# Substitutions in a nanobody designed against a DUF2147 protein

The target was a DUF2147 domain-containing protein from Stenotrophobium rhamnosiphilum.

Target sequence: MAFLSTMARVPIALKMAAMQGLVSEIEEDITGYWLKHSNNHDDAIIAIYQNADVYDGRIVKLAHPIFNGDEGLADIVPPAVIGKNKTDVFHPDPLLRSRPLEGMRIIAGLRSAHYLEWSGAYIYCHGEGRTYQCKARLSDDGKSLQIETYRGKSTAVATQTWTRLRSSHWPV

Starting nanobody, numbered sequentially rather than by an antibody scheme: QVQLVETGGGLVQPGGSLRLSCTASGFTFYPRLMTWYRQAPGKQRELVAVIYLRRGRTNYTDSVRGRFTISRDNTKNMVYLQMNSLKPEDTAVYYCNVNLKDSWGQGTQVTVSS

In silico complex, binder last:
């Protein structure tokens, strides 16, 4: 399912707090900015925020926002996109392939399930053009977020650990 | 539906004090932090103070540190902002907020003028 929905955006309240450096240690909540690590230089900063009684997540920055031919997937992108801002080129629907990756909602529908645990959500993996079920678990100190992705019911397909950031800017 | 009601604003002279109150209700999520923001005419809304509800830690923007104190009621549905040593640059509409959501009340006007 494409995460093109609707009107949910990173809250202005969160953006302002982050710009002022005042919410770097949010305990027991996943609201905030997260460094999503990758092996292939496609690291991203993800904002997680509440939309009504669920949490959504958006890409706010990519480490490499321009297609340049050096990505692990660059040899399978159309040559015409080289030198341009990254778009959703691997989406199975051709009509959605031109949408930008920065600003894209990639997590939809996380709900609090248990103490420090959220579930019932979907995560879009743009490098595969695929959506998975996901769960999230926050560390006791609030600084690490474990994202587990599933295809079906039982065993996680992948597990990632994201690191909380003080702002929407890349750390040094 | 989140409902936020700010009270306690008014007109004071420089050096004066005010205590703002915020009542938050109608949310279906767990409140984890509460904040005060302010917006002066022609300026962007800015965060003033935050309280993290589990451990009670607080933080402040530099311009109010040492003069303003955010605190909460033991019932955990009310938050206060004690404002001392008020300056004309503190003149603004003050808003409270829960969990950094874009849900806002009407705010309460604070005017510091001689």
């Amino acid at each position: 399912m494409a995460f093109l929905s609707t009107m949910a955006r990173v809250p202005i309240a969160l953006k302002m707090a982050a710009m002022q450096g005042l919410v770097s240690e949010i305990e027991e909540d996943i609201t905030g900015y997260w460094l999503k690590h990758s092996n292939n230089h496609d690291d991203a900063i993800i904002a997680i925020y509440q939309n009504a009684d669920v949490y959504d997540g958006r890409i706010v920055k990519l480490a490499h926002p321009i297609f340049n031919g050096d990505e692990g997937l660059a040899d399978i992108v159309p040559p015409a996109v080289i030198g341009k801002n990254k778009t959703d080129v691997f989406h199975p629907d051709p009509l959605l392939r031109s949408r930008p990756l920065e600003g894209m909602r990639i997590i939809a529908g996380l709900r609090s399930a248990h103490y420090l645990e959220w579930s019932g959500a979907y995560i879009y993996c743009h490098g595969e053009g695929r959506t998975y079920q996901c769960k999230a678990r926050l560390s006791d100190d609030g600084k690490s977020l474990q994202i587990e992705t599933y295809r079906g019911k039982s065993t996680a397909v992948a597990t990632q650990t994201w690191t909380r950031l003080r702002s929407s800017h890349w750390p040094v | 539906q989140v409902q936020l009601v700010e009270t306690g604003g008014g007109l004071v002279q420089p050096g004066g004090s005010l205590r703002l109150s915020c009542t938050a209700s109608g949310f279906t999520f767990y409140p984890r932090l509460m904040t005060w923001y302010r917006q002066a005419p022609g300026k962007q809304r800015e965060l003033v103070a935050v309280i993290y509800l589990r451990r009670g830690r607080t933080n402040y923007t530099d311009s109010v540190r040492g003069r303003f104190t955010i605190s909460r009621d033991n019932t955990k549905n009310m938050v206060y902002l004690q404002m001392n040593s008020l300056k004309p640059e503190d003149t603004a509409v003050y808003y409270c907020n829960v969990n950094l959501k874009d849900s806002w009340g009407q705010g309460t006007q604070v005017t510091v003028s001689s």

Nothing was measured: all structures and outcomes described here were computed predictions.

## Leu100 to Thr

Carrying Leu100 to Thr in CDR3, the binder was predicted to bind far worse than the starting sequence, which remained the working design. Leu100 had rested against the target's helical Ala13, Leu14 and Ala17 and its loop residue Val23. The mutant could not be placed reliably, suggesting that threonine was too short or too polar for this hydrophobic patch.

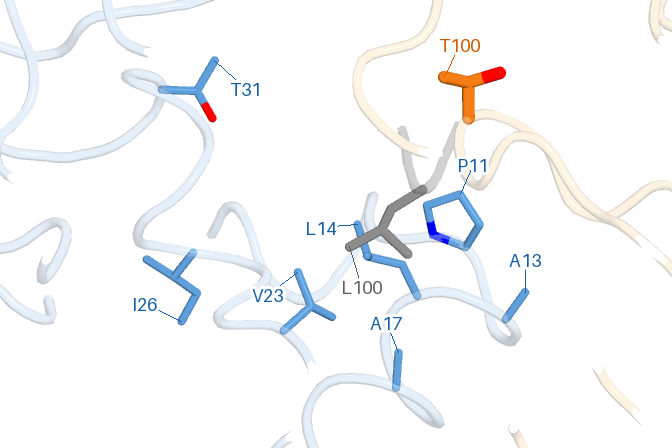
Leu100 to Thr, with the old side chain in gray, the new one in orange, and target residues including Ala13, Leu14, Ala17 and Val23 in blue. Throughout, dashed lines are the polar contacts of just the one model drawn; only those that persist from model to model count as bonds in the text.

## Arg32 to Tyr

The CDR1 mutant Arg32 to Tyr behaved in the prediction as a severely compromised binder. Arg32 had lain against the target's Asp29, forming a salt bridge with it and hydrogen bonds to Tyr55 and the Glu28 backbone. No dependable complex emerged with tyrosine, so the reason for its poor fit remained unclear.

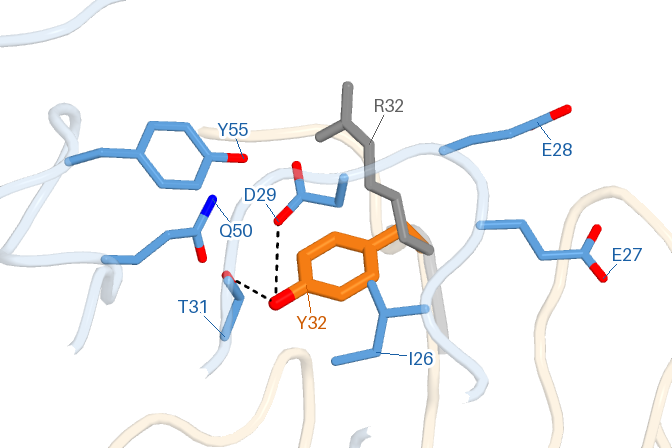
Arg32 to Tyr beside target residues Glu28, Asp29 and Tyr55.

## Tyr52 to Ala

For the CDR2 mutant Tyr52 to Ala, binding was expected to be weaker than the working design's. Tyr52 had contacted the target's Ile26 and hydrogen-bonded to the backbone of its Leu22. The mutant's placement was uncertain, but removing the ring probably left this part of the target loop poorly covered.

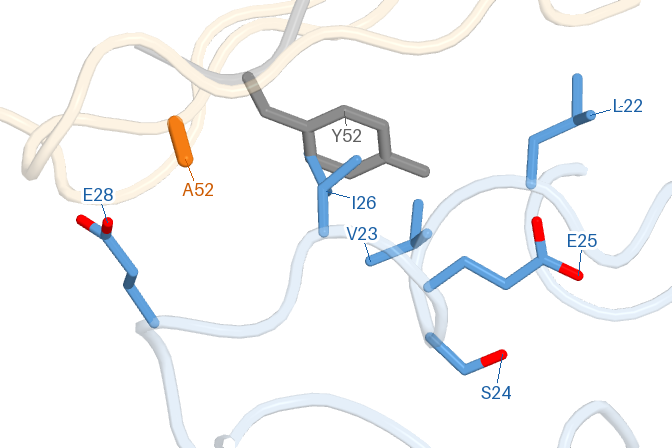
Tyr52 to Ala beside target residues Leu22 and Ile26.

## Arg54 to Phe

With Arg54 changed to Phe in CDR2, the binder was predicted to bind worse than the working design. Arg54 had leaned on the target's Glu28 and Tyr115, making a salt bridge to the former and a hydrogen bond to the latter. Phenylalanine can form neither bond, a plausible cause of the decline, although its own contacts could not be established.

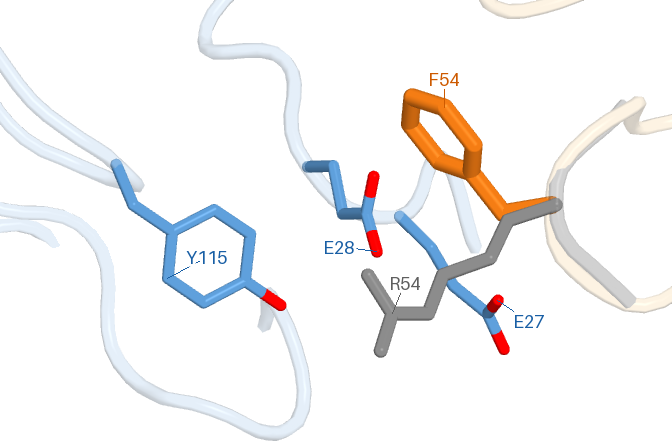
Arg54 to Phe, overlaid on the earlier pose, with target residues Glu27, Glu28 and Tyr115.

## Phe29 to Tyr

The CDR1 mutant Phe29 to Tyr was modelled as a compromised binder. Phe29 had only grazed the target's Gln50 and Ala52, and the mutant had no well-defined binding position. Such marginal contacts did not explain the cost of an added hydroxyl.

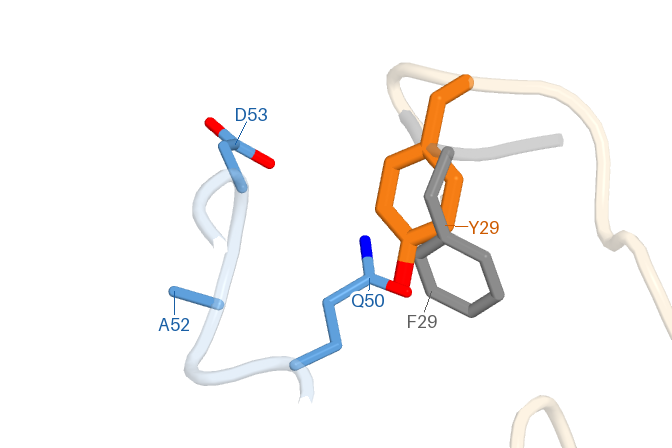
Phe29 to Tyr near target residues Gln50, Ala52 and Asp53.

## Leu100 to Val

For Leu100 to Val, the expected binding was far weaker than the working design's. No reliable complex showed what became of leucine's contacts with the target's Ala13, Leu14, Ala17 and Val23. Valine is nonpolar but, like threonine, short and branched near the backbone, so the patch appeared to need leucine's reach and shape.

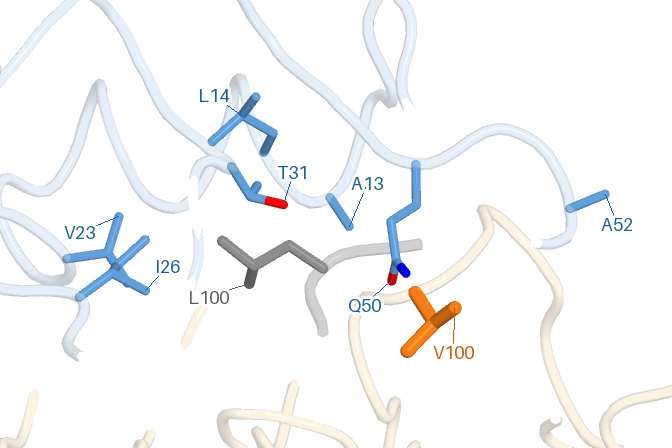
Leu100 to Val, overlaid on the earlier pose, with target residues Ala13, Leu14 and Val23.

## Phe29 to His

Carrying Phe29 to His, the binder was computed to bind worse than the working design. A smaller, more polar ring replaced the one that had brushed the target's Gln50 and Ala52, and the binding geometry was unresolved. Together with the tyrosine result, this hinted at a preference for a nonpolar ring.

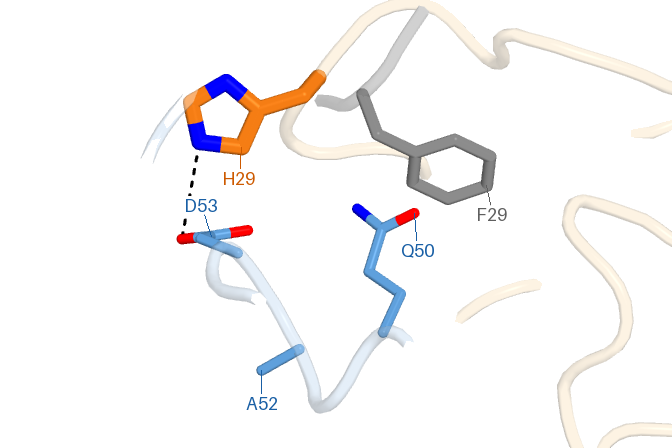
Phe29 to His near target residues Gln50, Ala52 and Asp53.

## Arg32 to Leu and Arg57 to Tyr

The mutant combining Arg32 to Leu in CDR1 with Arg57 to Tyr in CDR2 was predicted to be a much poorer binder. Arg32 had paired with the target's Asp29, and Arg57 with its Glu25 and Glu27. The substitutions removed positive charge facing this acidic loop, but no trustworthy complex was obtained, and their effects could not be separated.

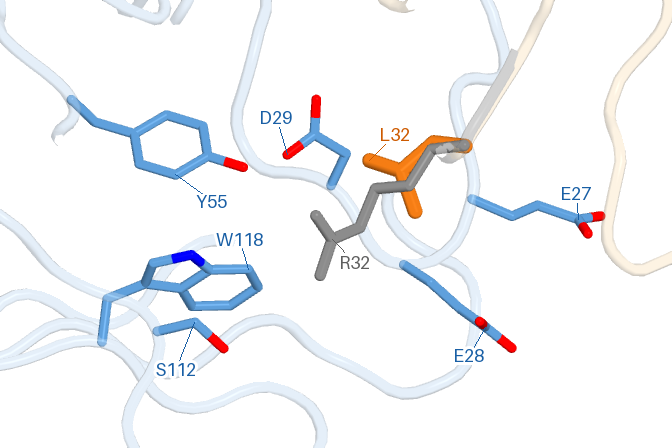
Arg32 to Leu, overlaid on the earlier pose, with target residues Glu28, Asp29 and Tyr55.

## Leu100 to Glu

For Leu100 to Glu, binding was expected to fall far below the working design's. The mutant's position was uncertain, but the original arrangement would have put a carboxylate among the target's Ala13, Leu14, Ala17 and Val23. Burying a charge among these nonpolar side chains was probably costly.

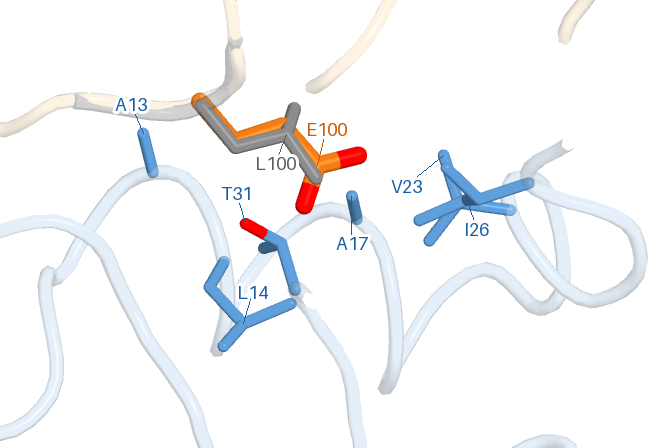
Leu100 to Glu, overlaid on the earlier pose, with target residues Ala13, Leu14, Ala17 and Val23.

## Arg57 to Leu

Carrying Arg57 to Leu, the binder was predicted to bind far worse than the working design, which was still the starting sequence. Leucine could not reproduce arginine's salt bridges to the target's Glu25 and Glu27, and no convincing arrangement was found. This acidic stretch seemed to call for a long side chain with a positive charge or hydrogen-bond donors.

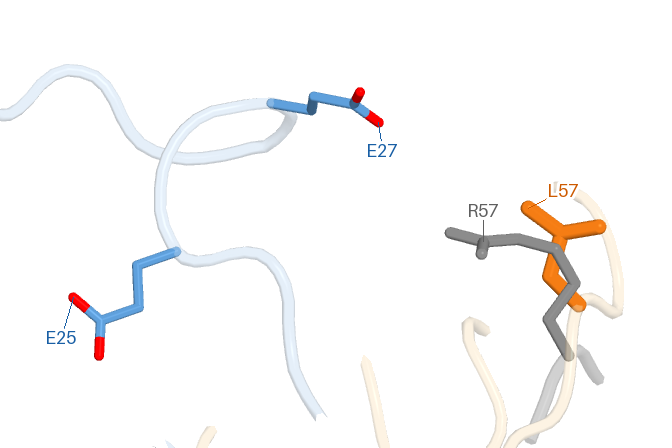
Arg57 to Leu beside target residues Glu25 and Glu27.

## Tyr52 to Phe

The Tyr52 to Phe mutant behaved in the prediction as an improved binder and became the working design. The hydrogen bond to the target's Leu22 backbone disappeared, while the ring extended its contact from the target's Ile26 to Glu25 and Glu27 as well. Elsewhere, binder Arg32 gained a hydrogen bond to target Ser112, and binder Arg55 lost its salt bridge to target Glu27. Read alongside the alanine mutant, this suggested that the ring was the useful part of tyrosine, and that it settled better against the loop without the hydroxyl.

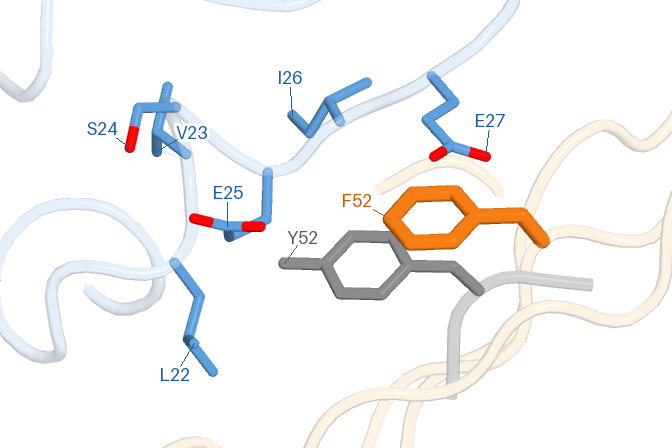
Tyr52 to Phe beside target residues Leu22, Glu25, Ile26 and Glu27.

## Arg32 to Trp

For Arg32 to Trp, binding was expected to be far stronger than the working design's, and the substitution was carried forward with Phe52. Arginine's salt bridge to the target's Asp29 and hydrogen bonds to Ser112 and the Glu28 backbone were lost. Tryptophan instead lay against the target's Ile26, Asp29 and Thr31 and hydrogen-bonded to Asp29. The salt bridge to target Glu27 passed from binder Arg57 to Arg55, while binder Phe29 and Phe52 lost contact with target Gln50 and Glu27, respectively.

The indole probably suited the site by combining a broad surface with a well-placed donor. Tyrosine, tried in the starting background, may have lacked the necessary geometry.

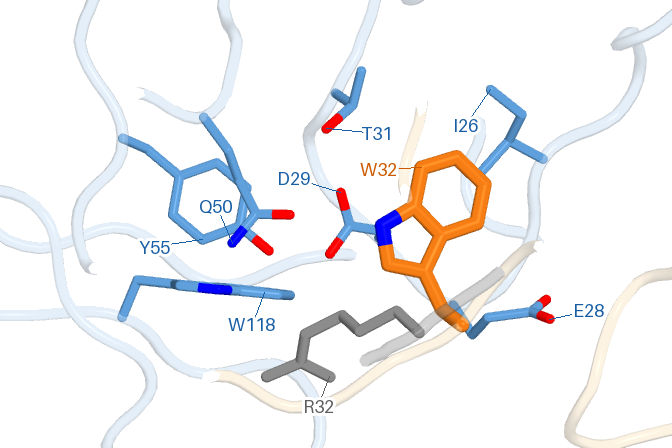
Arg32 to Trp beside target residues Ile26, Asp29 and Thr31.

## Trp32 to Ser

With Trp32 changed to Ser, the binder was predicted to bind far worse than the working design. Serine still touched and hydrogen-bonded to the target's Asp29 but did not reach Ile26 or Thr31, implying that tryptophan's bulk supplied much of its benefit. Binder Arg54 also stopped resting on target Tyr115, and binder Lys101 lost its bond to the target's Ala52 backbone. New contacts from binder Arg45, Arg57 and Asn59 to target Met16, Glu27 and Leu22, respectively, evidently did not compensate.

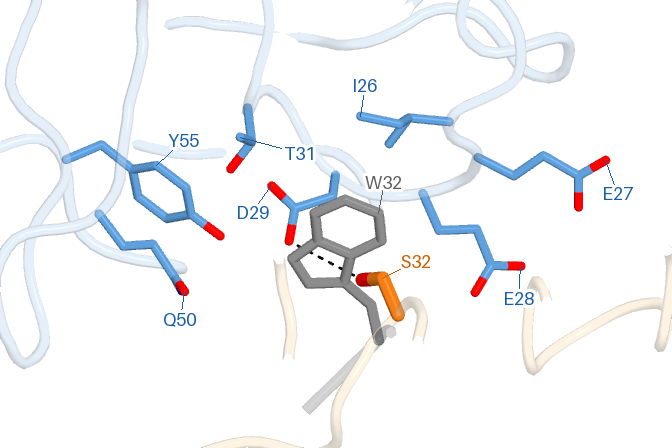
Trp32 to Ser beside target residues Ile26, Asp29 and Thr31.

## Tyr30 to His and Lys101 to Gln

The mutant combining Tyr30 to His in CDR1 with Lys101 to Gln in CDR3 was modelled as an improved binder and became the working design. Position 30 made no persistent target contact before or after. Gln101 kept lysine's contact with the target's Gln50 and its hydrogen bond to the Ala52 backbone, and also reached Asn51. Binder Phe29 gained contact with target Ala52 and Asp53, and binder Trp32 with target Glu28, while binder Asn99 ceased to pack against target Gln50.

A neutral amide may have suited the amide side chains on this target strand. Neither substitution was tested alone, however, so an indirect contribution from His30 remained possible.

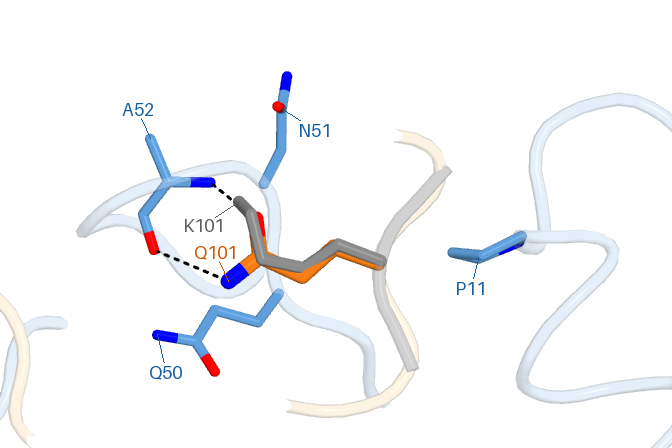
Lys101 to Gln beside target residues Gln50, Asn51 and Ala52.

## Phe29 to His in the updated background

For Phe29 to His in this background, the expected binding was weaker than the working design's. Whereas phenylalanine had rested on the target's Ala52 and Asp53, histidine only skimmed them and Gln50. Binder Trp32 lost contact with target Glu28, and binder Leu33 and Val50 with target Val23. Binder Phe52 gained contact with target Leu22 and Glu25, and binder Arg55 formed a salt bridge with target Glu28. The repeated decline supported a preference for a nonpolar ring at position 29.

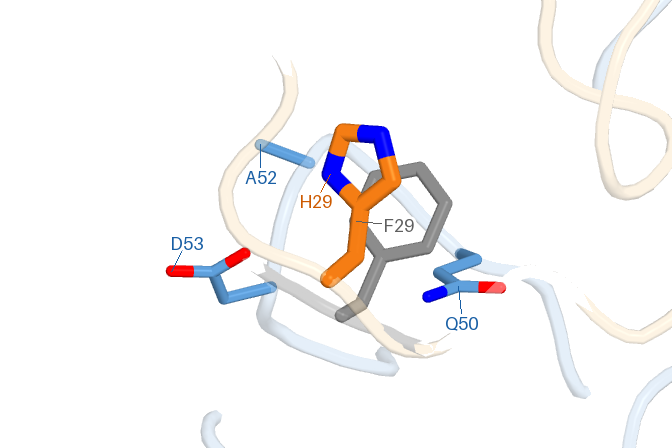
Phe29 to His with target residues Gln50, Ala52 and Asp53.

## Trp32 to Arg and Phe52 to Val

Carrying Trp32 to Arg and Phe52 to Val, the binder was predicted to bind far worse than the working design. Trp32 had covered the target's Ile26, Glu28, Asp29 and Thr31, and Phe52 its Val23 and Ile26. The mutant could not be positioned with confidence. Loss of aromatic packing around target Ile26 was a likely cause, though each substitution's share was unknown.

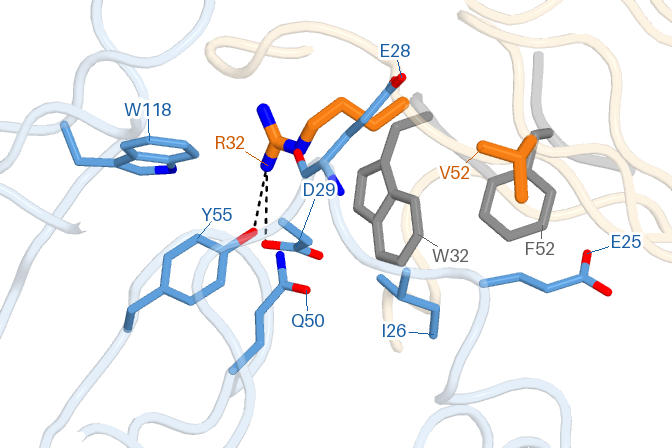
Trp32 to Arg and Phe52 to Val near target residues Ile26, Glu28 and Asp29.

## The design with His30, Trp32, Phe52 and Gln101

The best design combined Tyr30 to His, Arg32 to Trp, Tyr52 to Phe and Lys101 to Gln. Its interface was modelled with confidence, and it was predicted to bind far better than the starting nanobody.

Final sequence: QVQLVETGGGLVQPGGSLRLSCTASGFTFHPWLMTWYRQAPGKQRELVAVIFLRRGRTNYTDSVRGRFTISRDNTKNMVYLQMNSLKPEDTAVYYCNVNLQDSWGQGTQVTVSS

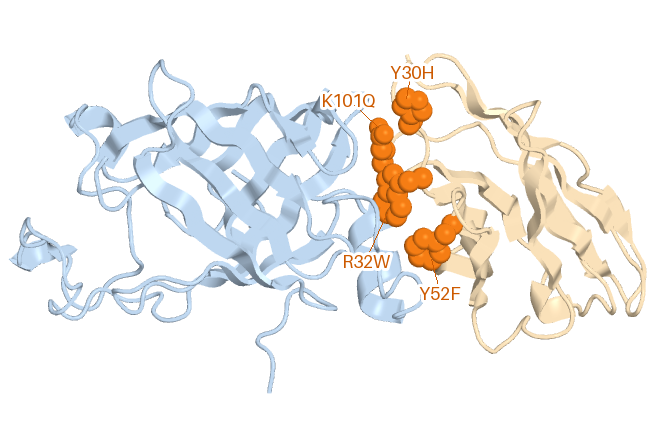
The final complex, with the target in pale blue, the binder in pale orange and the side chains that differ from the start as orange spheres.

Overall, the predictions favored aromatic packing around the target's Ile26, supplied by tryptophan at binder position 32 and phenylalanine at 52, even though the surrounding loop is acidic. Arginine remained preferable to the replacements tried at 54 and 57. In the final model, binder Arg54 touched target Glu28 and hydrogen-bonded to Tyr115, while binder Arg57 bonded to the backbone of target Ser24 and Glu25, so their value may extend beyond salt bridges.

Against the target's hydrophobic helix, the predictions strongly favored leucine at binder position 100. The binder's Tyr37, Leu47, Asp102 and Trp104 also engaged this helix but were never varied. Near the target's Gln50 to Asp53, the favored binder residues were Phe29 and Gln101, the latter tested only with His30. The predictions argued against short or charged residues at 100, polar rings at 29, loss of the ring at 52, hydrophobic replacements at 54 or 57, and serine, tyrosine or a return to arginine at 32.